Scientist: The target is a nuclear transport factor 2 family protein from Woeseia sp., with this sequence: MSSGNDDKSAITETITMYLDGIRKHDTKLVSAAFHPQAILSSHYEEEFSIVPAARSIVDYMNTTPPATESSPDFSGEILSIEQKGTIATAVIAENALEGLNFTTYFHLHKVDGNWLISSKATYGEPV

The starting design is a 92-residue minibinder: SLEARRKAFKLDVKFAQILHKARDLPESKEELVKDSKELLKDIIALAKEVAGSPKDKAAAKTLIGIAEVLNDMAGGLDGEVTNQFDEVKRIL

Predicted structure:
């Protein structure tokens, strides 16, 4: 059983795996970060969407060139993590992705010993 | 350009909704066709803006990718969807 410090390190690892997946165009890393039933909700201008997270992000990646081409200035930062027992929240900045800066809220759960993202809520604004 | 990338991403948000409805929810064939035609109109408009622009190659690739999937889903249901996809390819 992990301690609180081990859990925050594992949460950081899961989020970093997602961010690396985006940067490297690695759909397996992205999928592995999410619980299979996780949801993605997003706002940009008047467009609101709520969809399955891993599959929808993978679909986006499969129809978009790699971030090295489409979003060469992309950077991701973990701004905060709050963890209690088997649940956590995290605030992420996803900068210069598709011409937008995203503020992203993650919820995570420890499921069968693994920290997985259970929801991603994101808000994009022009760079 | 950053503006072209932002515009293409807005279309990707609409695309994600269409994919979710088509794959996971009860959706009439008529609704899928309607949504696809509406998105393809927006795709064609942006394609015209970015055509021939070296700085907008990424946006152009996204537009073709989205249009191809829309045609795969709805082209057999309504030939205008295929006409719109062909137009995207012609422009880009």
């Amino acid at each position: 059983m992990s301690s609180g410090n081990d859990d925050k390190s594992a949460i950081t690892e899961t989020i970093t795996m997602y961010l690396d997946g985006i940067r490297k165009h690695d759909t397996k890393l992205v999928s592995a970060a999410f619980h299979p039933q996780a949801i993605l909700s997003s706002h940009y201008e008047e467009e609101f969407s709520i969809v399955p997270a891993a599959r929808s992000i993978v679909d986006y990646m499969n129809t978009t060139p790699p971030a090295t081409e489409s979003s060469p200035d992309f950077s991701g930062e973990i701004l905060s993590i709050e963890q209690k027992g088997t649940i956590a929240t995290a605030v992420i900045a996803e900068n210069a992705l598709e011409g937008l800066n995203f503020t992203t809220y993650f919820h995570l759960h420890k499921v069968d010993g693994n920290w997985l993202i259970s929801s991603k809520a994101t808000y994009g604004e022009p760079v | 350009s950053l503006e072209a990338r932002r515009k293409a991403f807005k279309l990707d948000v609409k695309f994600a909704q269409i994919l979710h409805k088509a794959r996971d929810l009860p959706e009439s064939k008529e609704e899928l066709v309607k949504d696809s035609k509406e998105l393809l109109k927006d795709i064609i408009a942006l394609a015209k803006e970015v055509a021939g622009s070296p700085k907008d190659k990424a946006a152009a690739k996204t537009l073709i990718g989205i249009a191809e999937v829309l045609n795969d889903m709805a082209g057999g249901l309504d030939g205008e969807v295929t006409n719109q996809f062909d137009e995207v390819k012609r422009i880009l």

How does it sit on the target?

Colleague: Every structure and binding effect here is inferred by computation, with none observed experimentally. Binder helix 1 forms most of the interface. Its R6 reaches the target's G99 backbone, F9 lies among target Y60, E98, L100 and F102, and K10 pairs with the target's acidic loop residues E45 and E46. Farther along, binder H20 rests against target V51 and P52, while binder R23 and D24 form salt bridges with target D59 and R55, respectively. Helix 3 meets target P65, E69 and S70.

Scientist: What does the binder mutation K10->V do?

Colleague: It is predicted to be deleterious, so the start remains the working design. Valine touches target Y44 and E45 but cannot form lysine's salt bridges to E45 and E46, and binder R6 loses its hydrogen bond to target G99. The acidic loop probably favors a positive partner.

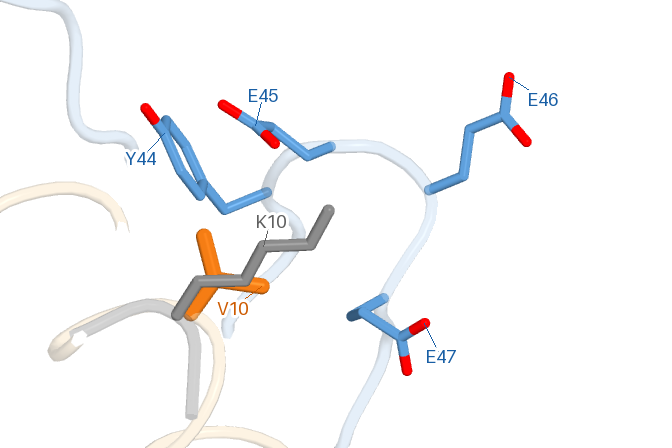
K10->V beside target Y44, E45, E46 and E47, with the old side chain gray, the new one orange and target residues blue. Throughout, dashed lines are the polar contacts of just the one model drawn; the description keeps to bonds found in a majority of the models.

Scientist: And V13->I, a turn along helix 1?

Colleague: This variant is computed to be favorable and becomes the working design. Valine only grazes target S42, E47 and S49, whereas isoleucine settles against strand residues E47 and F48. Binder R6 also gains contact with target Y44. The extra carbon seems to fill a small gap.

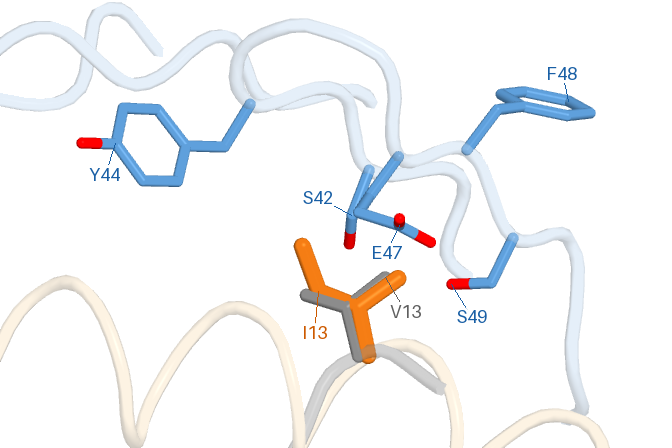
V13->I with target S42, Y44, E47, F48 and S49.

Scientist: What about A58->P in helix 3?

Colleague: It is predicted to be neutral, and alanine stays. Either residue rests against target S70, so the ring appears to offer nothing extra.

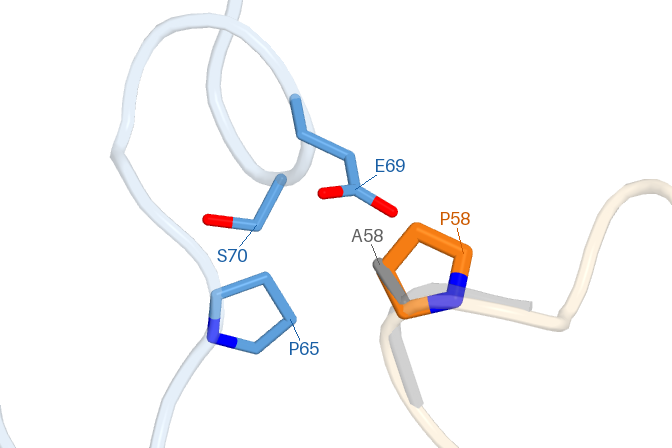
A58->P near target P65, E69 and S70.

Scientist: How does H20->V in helix 1 fare?

Colleague: It is computed to be strongly unfavorable and is dropped. Histidine spans target V51 and P52, but valine reaches only V51. Binder Q17 also loses a hydrogen bond to the target's I50 backbone, among other shifts. The broad ring may help seat the helix along this strand.

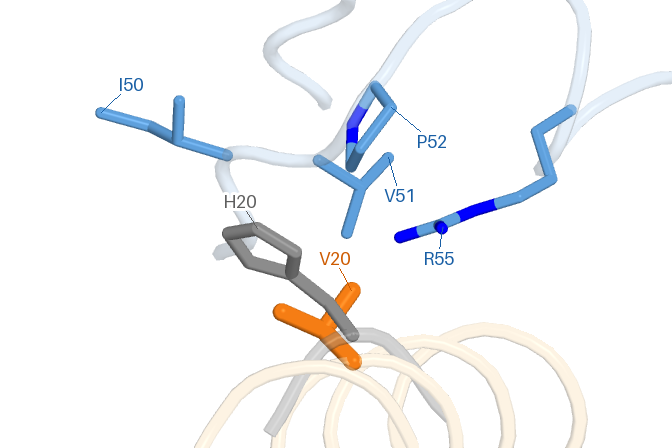
H20->V with target I50, V51, P52 and R55.

Scientist: And D86->K in helix 4?

Colleague: Predicted to be neutral, it is not carried forward. Neither side chain keeps in contact with the target, which probably explains why reversing the charge matters so little.

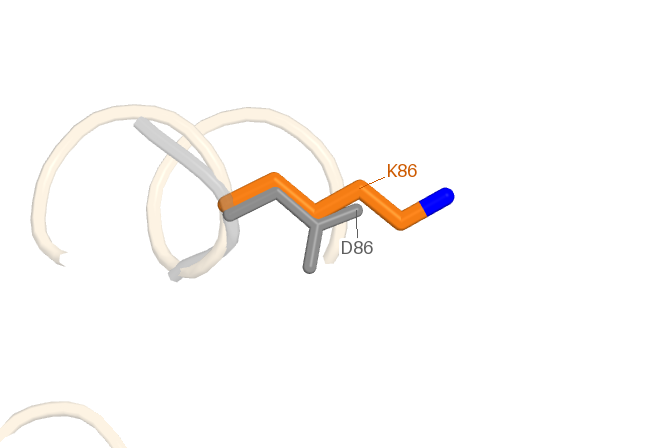
D86->K, with no target residue near enough to draw.

Scientist: What happens with R23->W in helix 1?

Colleague: That mutation is predicted to be strongly deleterious, so arginine stays. Arginine lies against target R55, despite their like charges, and forms a salt bridge with target D59. Tryptophan only brushes them, suggesting that aromatic bulk cannot replace a flexible, charged side chain here.

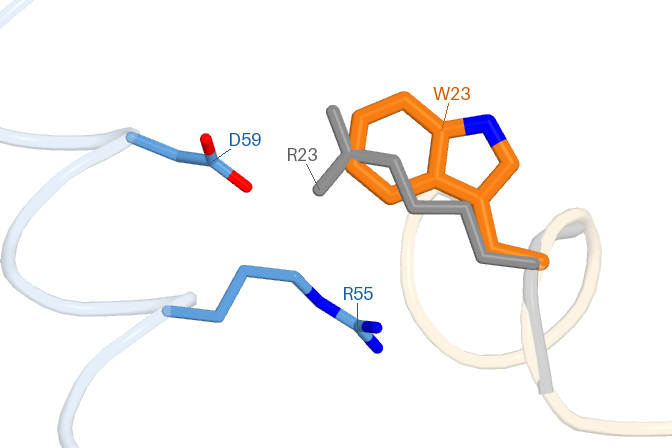
R23->W beside target R55 and D59.

Scientist: What about F9->W in the same helix?

Colleague: It is predicted to be neutral, and phenylalanine is retained. In the working design, phenylalanine contacts target E98, L100 and F102. Tryptophan keeps these and adds target Y44 and Y60. This largely hydrophobic patch apparently accepts either ring, and touching more residues need not improve a design.

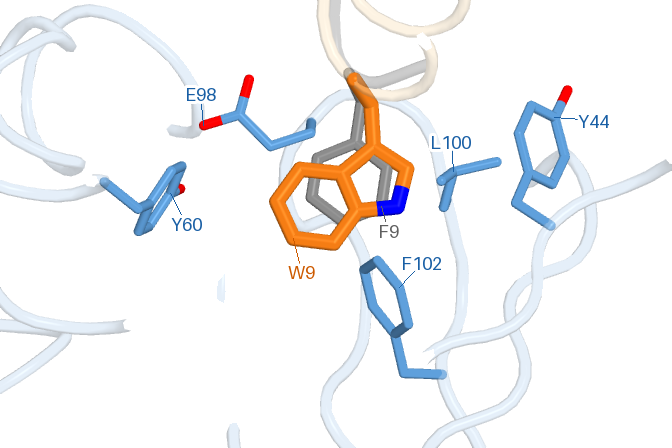
F9->W among target Y44, Y60, E98, L100 and F102.

Scientist: And D12->Q, also in helix 1?

Colleague: This one is predicted to be beneficial and joins I13 in the working design. Glutamine preserves aspartate's contact with target Y60 and adds a hydrogen bond to target T63. Its longer reach probably permits that bond, and shedding a negative charge may also suit this acidic surface.

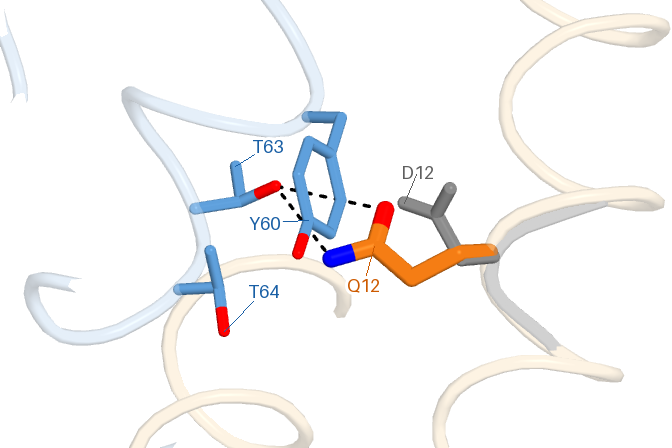
D12->Q with target Y60, T63 and T64.

Scientist: How does A58->S compare with that design?

Colleague: It is computed to be neutral and is left out. Serine touches target E69 as well as S70, while binder Q17 loses its hydrogen bond to target I50 and binder L2 meets target G99. These shifts may be minor or may cancel.

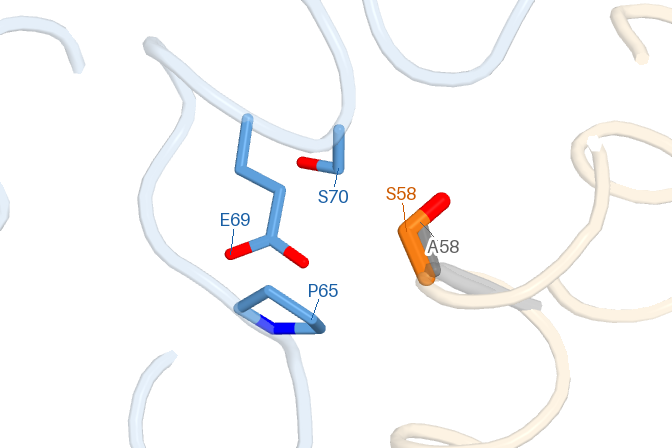
A58->S near target P65, E69 and S70.

Scientist: What does R23->E do?

Colleague: The reversal is computed to be strongly unfavorable, so it is discarded. Glutamate pairs with target R55, but arginine's bridge to target D59 disappears, as do binder D24's bridge to R55 and binder Q17's bond to target I50. Together with the tryptophan variant, this suggests that pairing with D59 outweighs any repulsion from R55.

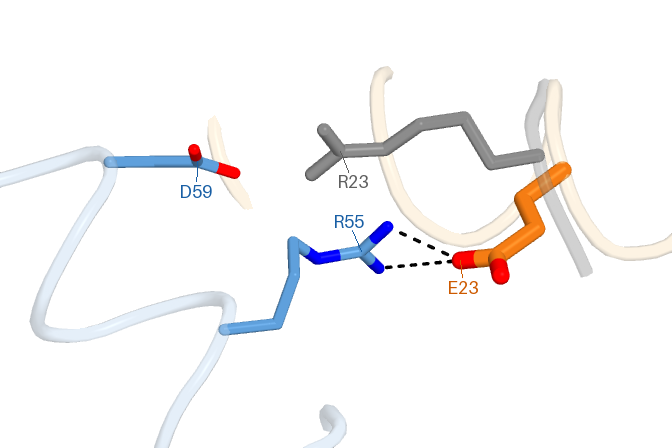
R23->E beside target R55 and D59.

Scientist: And Q12->F?

Colleague: It is predicted to be strongly deleterious, and glutamine stays. Phenylalanine lies against target D59 and Y60 but cannot hydrogen-bond to T63. Aspartate lacks that bond too, so the size of the setback may also reflect a bulky nonpolar ring beside the charged D59.

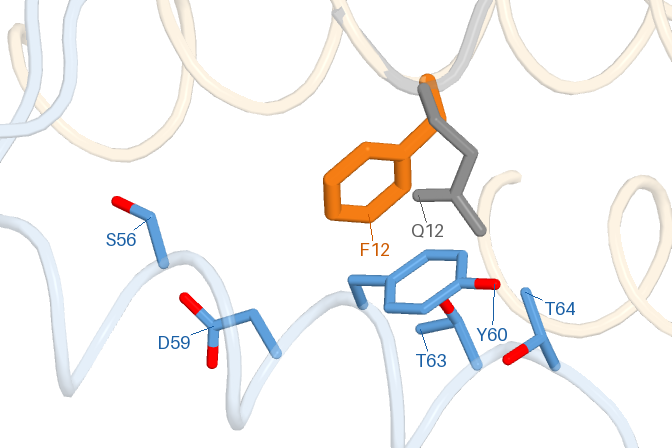
Q12->F with target S56, D59, Y60, T63 and T64.

Scientist: What comes of I13->A?

Colleague: That variant is computed to be unfavorable, so isoleucine remains. Alanine gives up the contact with target E47 and only skims Y44, while binder K10 loses its salt bridges to target E45 and E46. As the comparison with valine also suggests, enough bulk here seems to steady the helix against the target.

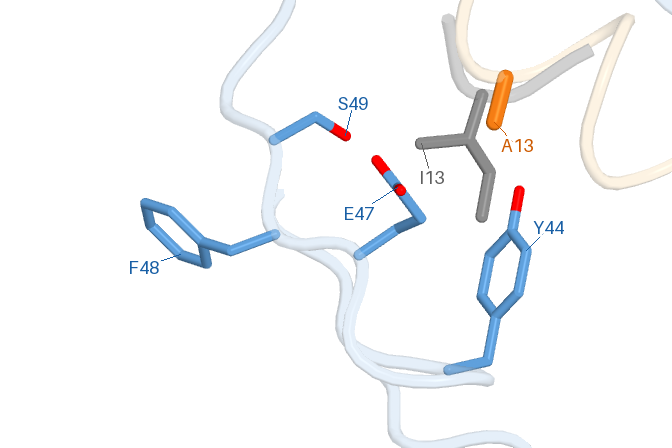
I13->A with target Y44, E47, F48 and S49.

Scientist: How about K10->P?

Colleague: Predicted to be strongly deleterious, it is set aside. Proline still touches target Y44 and E47, but the bridges to E45 and E46 vanish, along with binder Q12's hydrogen bond to target T63. Like valine, it removes the charge. It also lacks the backbone NH that a helix needs for hydrogen bonding, which may explain the larger penalty.

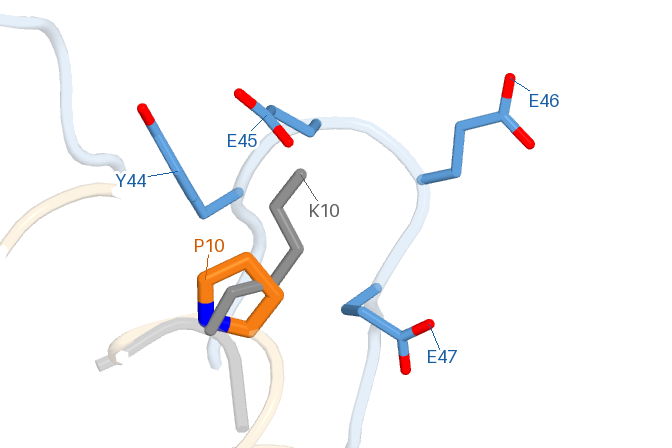
K10->P beside target Y44, E45, E46 and E47.

Scientist: And R6->Y, near the start of helix 1?

Colleague: It is computed to be strongly unfavorable and is not kept. Arginine stretches across target Y44, G99, L100 and P126 and hydrogen-bonds to the G99 backbone. Tyrosine retains L100 but bonds to target E45 instead. Binder R5 and K10 lose their salt bridges to target E98 and E46, respectively, so the ring may disturb its neighbors too.

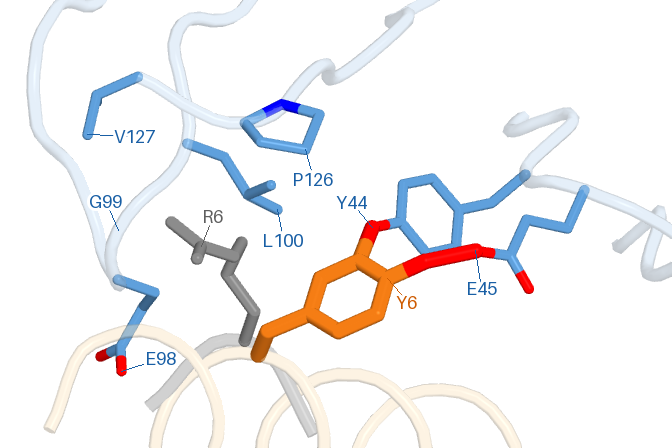
R6->Y among target Y44, E45, E98, G99, L100 and P126.

Scientist: What does I66->A do in helix 3?

Colleague: It is predicted to be deleterious, and isoleucine stays. Both residues make only glancing contact with target T63, and binder I13 and K14 actually gain interactions, so the contacts do not explain this result. Isoleucine might support the binder's own fold.

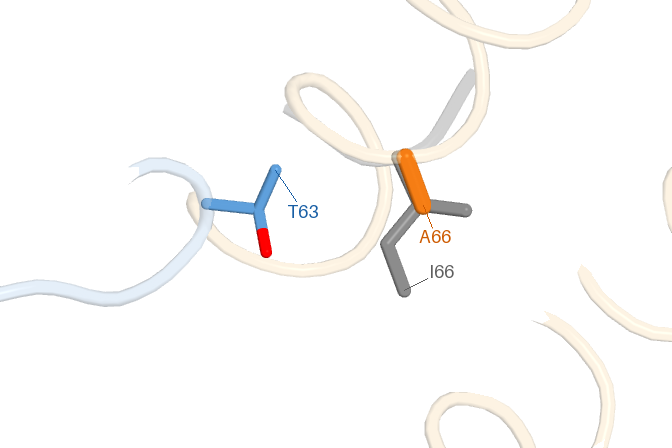
I66->A near target T63.

Scientist: What about R6->G?

Colleague: This mutation is computed to be unfavorable, so arginine is retained. Glycine scarcely reaches target Y44 and L100 and loses the G99 hydrogen bond. Binder F9 and Q12 also give up interactions, though others form nearby. Both replacements at position 6 point to a role for arginine's long reach and hydrogen-bonding tip.

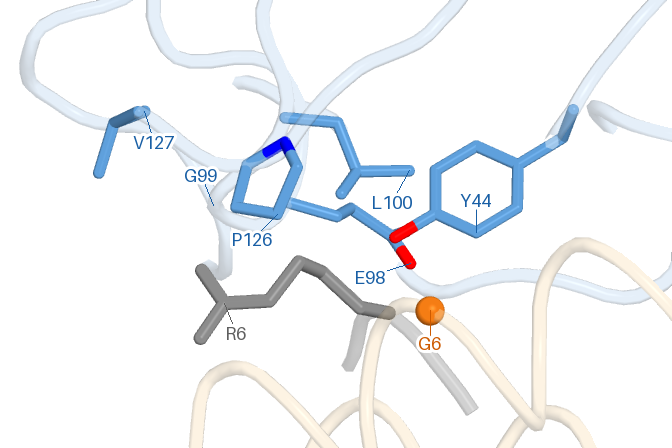
R6->G with target Y44, G99, L100 and P126.

Scientist: And A16->F, in the middle of helix 1?

Colleague: It is predicted to be strongly deleterious and is dropped. Alanine just brushes target V51, whereas phenylalanine presses against V51, S56 and Y60. Added contacts alone do not account for that outcome, but the ring may be too large for the space.

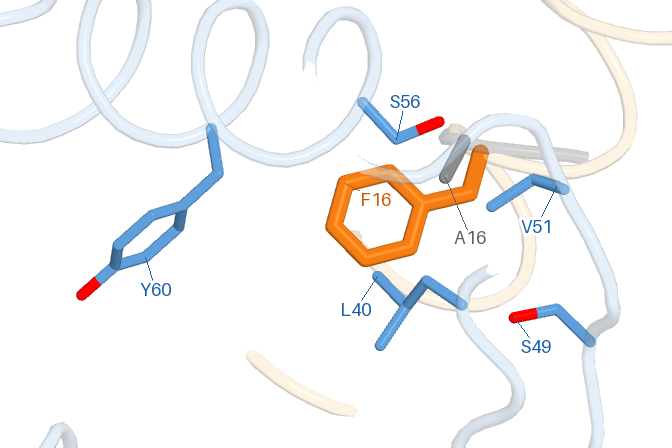
A16->F among target L40, S49, V51, S56 and Y60.

Scientist: How does A58->P fare now that the binder carries Q12?

Colleague: Again it is predicted to be neutral, leaving alanine in place. Proline keeps target S70 and adds E69, while binder Q17 loses its bond to target I50. The position seems tolerant of compact residues.

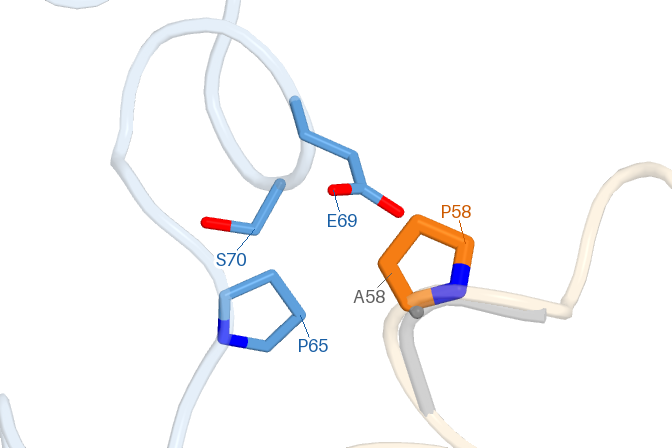
A58->P beside target P65, E69 and S70.

Scientist: And D24->S in helix 1?

Colleague: It is computed to be neutral, and the working design keeps aspartate. Serine loses the salt bridge to target R55 and makes no lasting contact in its place. That bridge apparently contributes little, as often happens with charge pairs exposed to water.

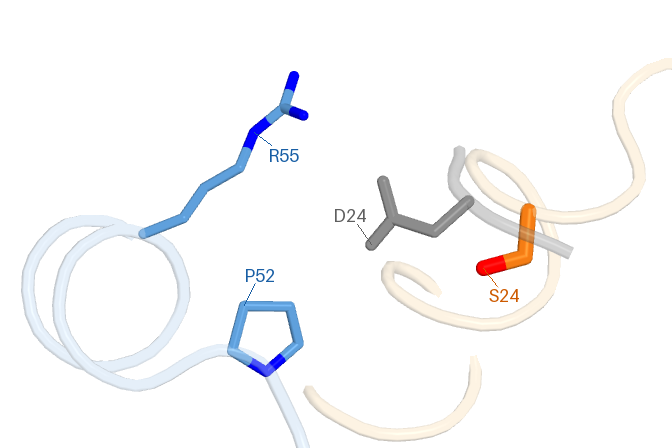
D24->S near target P52 and R55.

Scientist: Which design comes out best overall?

Colleague: The one carrying V13->I and D12->Q. It is computed to be far more favorable than the start, and its interface is predicted with confidence. Its sequence is: SLEARRKAFKLQIKFAQILHKARDLPESKEELVKDSKELLKDIIALAKEVAGSPKDKAAAKTLIGIAEVLNDMAGGLDGEVTNQFDEVKRIL

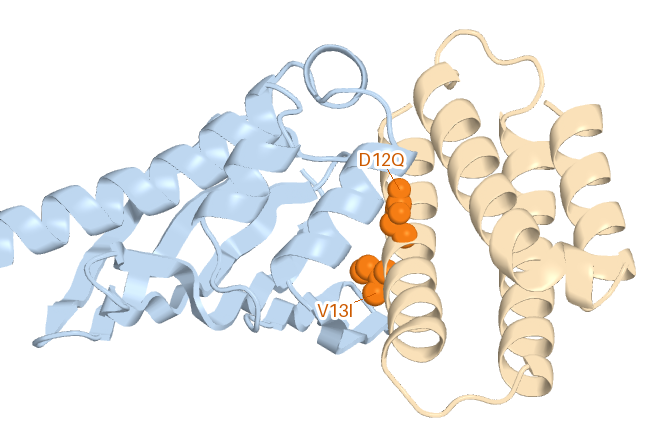
The whole final complex, with the target pale blue, the binder pale orange and the side chains from V13->I and D12->Q as orange spheres.

Scientist: So what does this target want from a binder?

Colleague: The predictions favor a helix 1 with long, positive side chains at specific places: R6 for the target's G99 backbone, K10 for target E45 and E46, and R23 for target D59. Between them, they favor an aromatic ring at binder position 9 against target L100 and F102, glutamine at 12 to bond with target T63, isoleucine at 13 against target E47, a small residue at 16, and histidine at 20 across target V51 and P52. Binder positions 24, 58 and 86 tolerate the replacements tried, while 66 prefers isoleucine to alanine despite hardly meeting the target.

They argue against giving up the positive side chains at binder positions 6, 10 and 23, putting proline within helix 1, shrinking 13 or 20, and placing bulky aromatic rings at 6, 12, 16 or 23.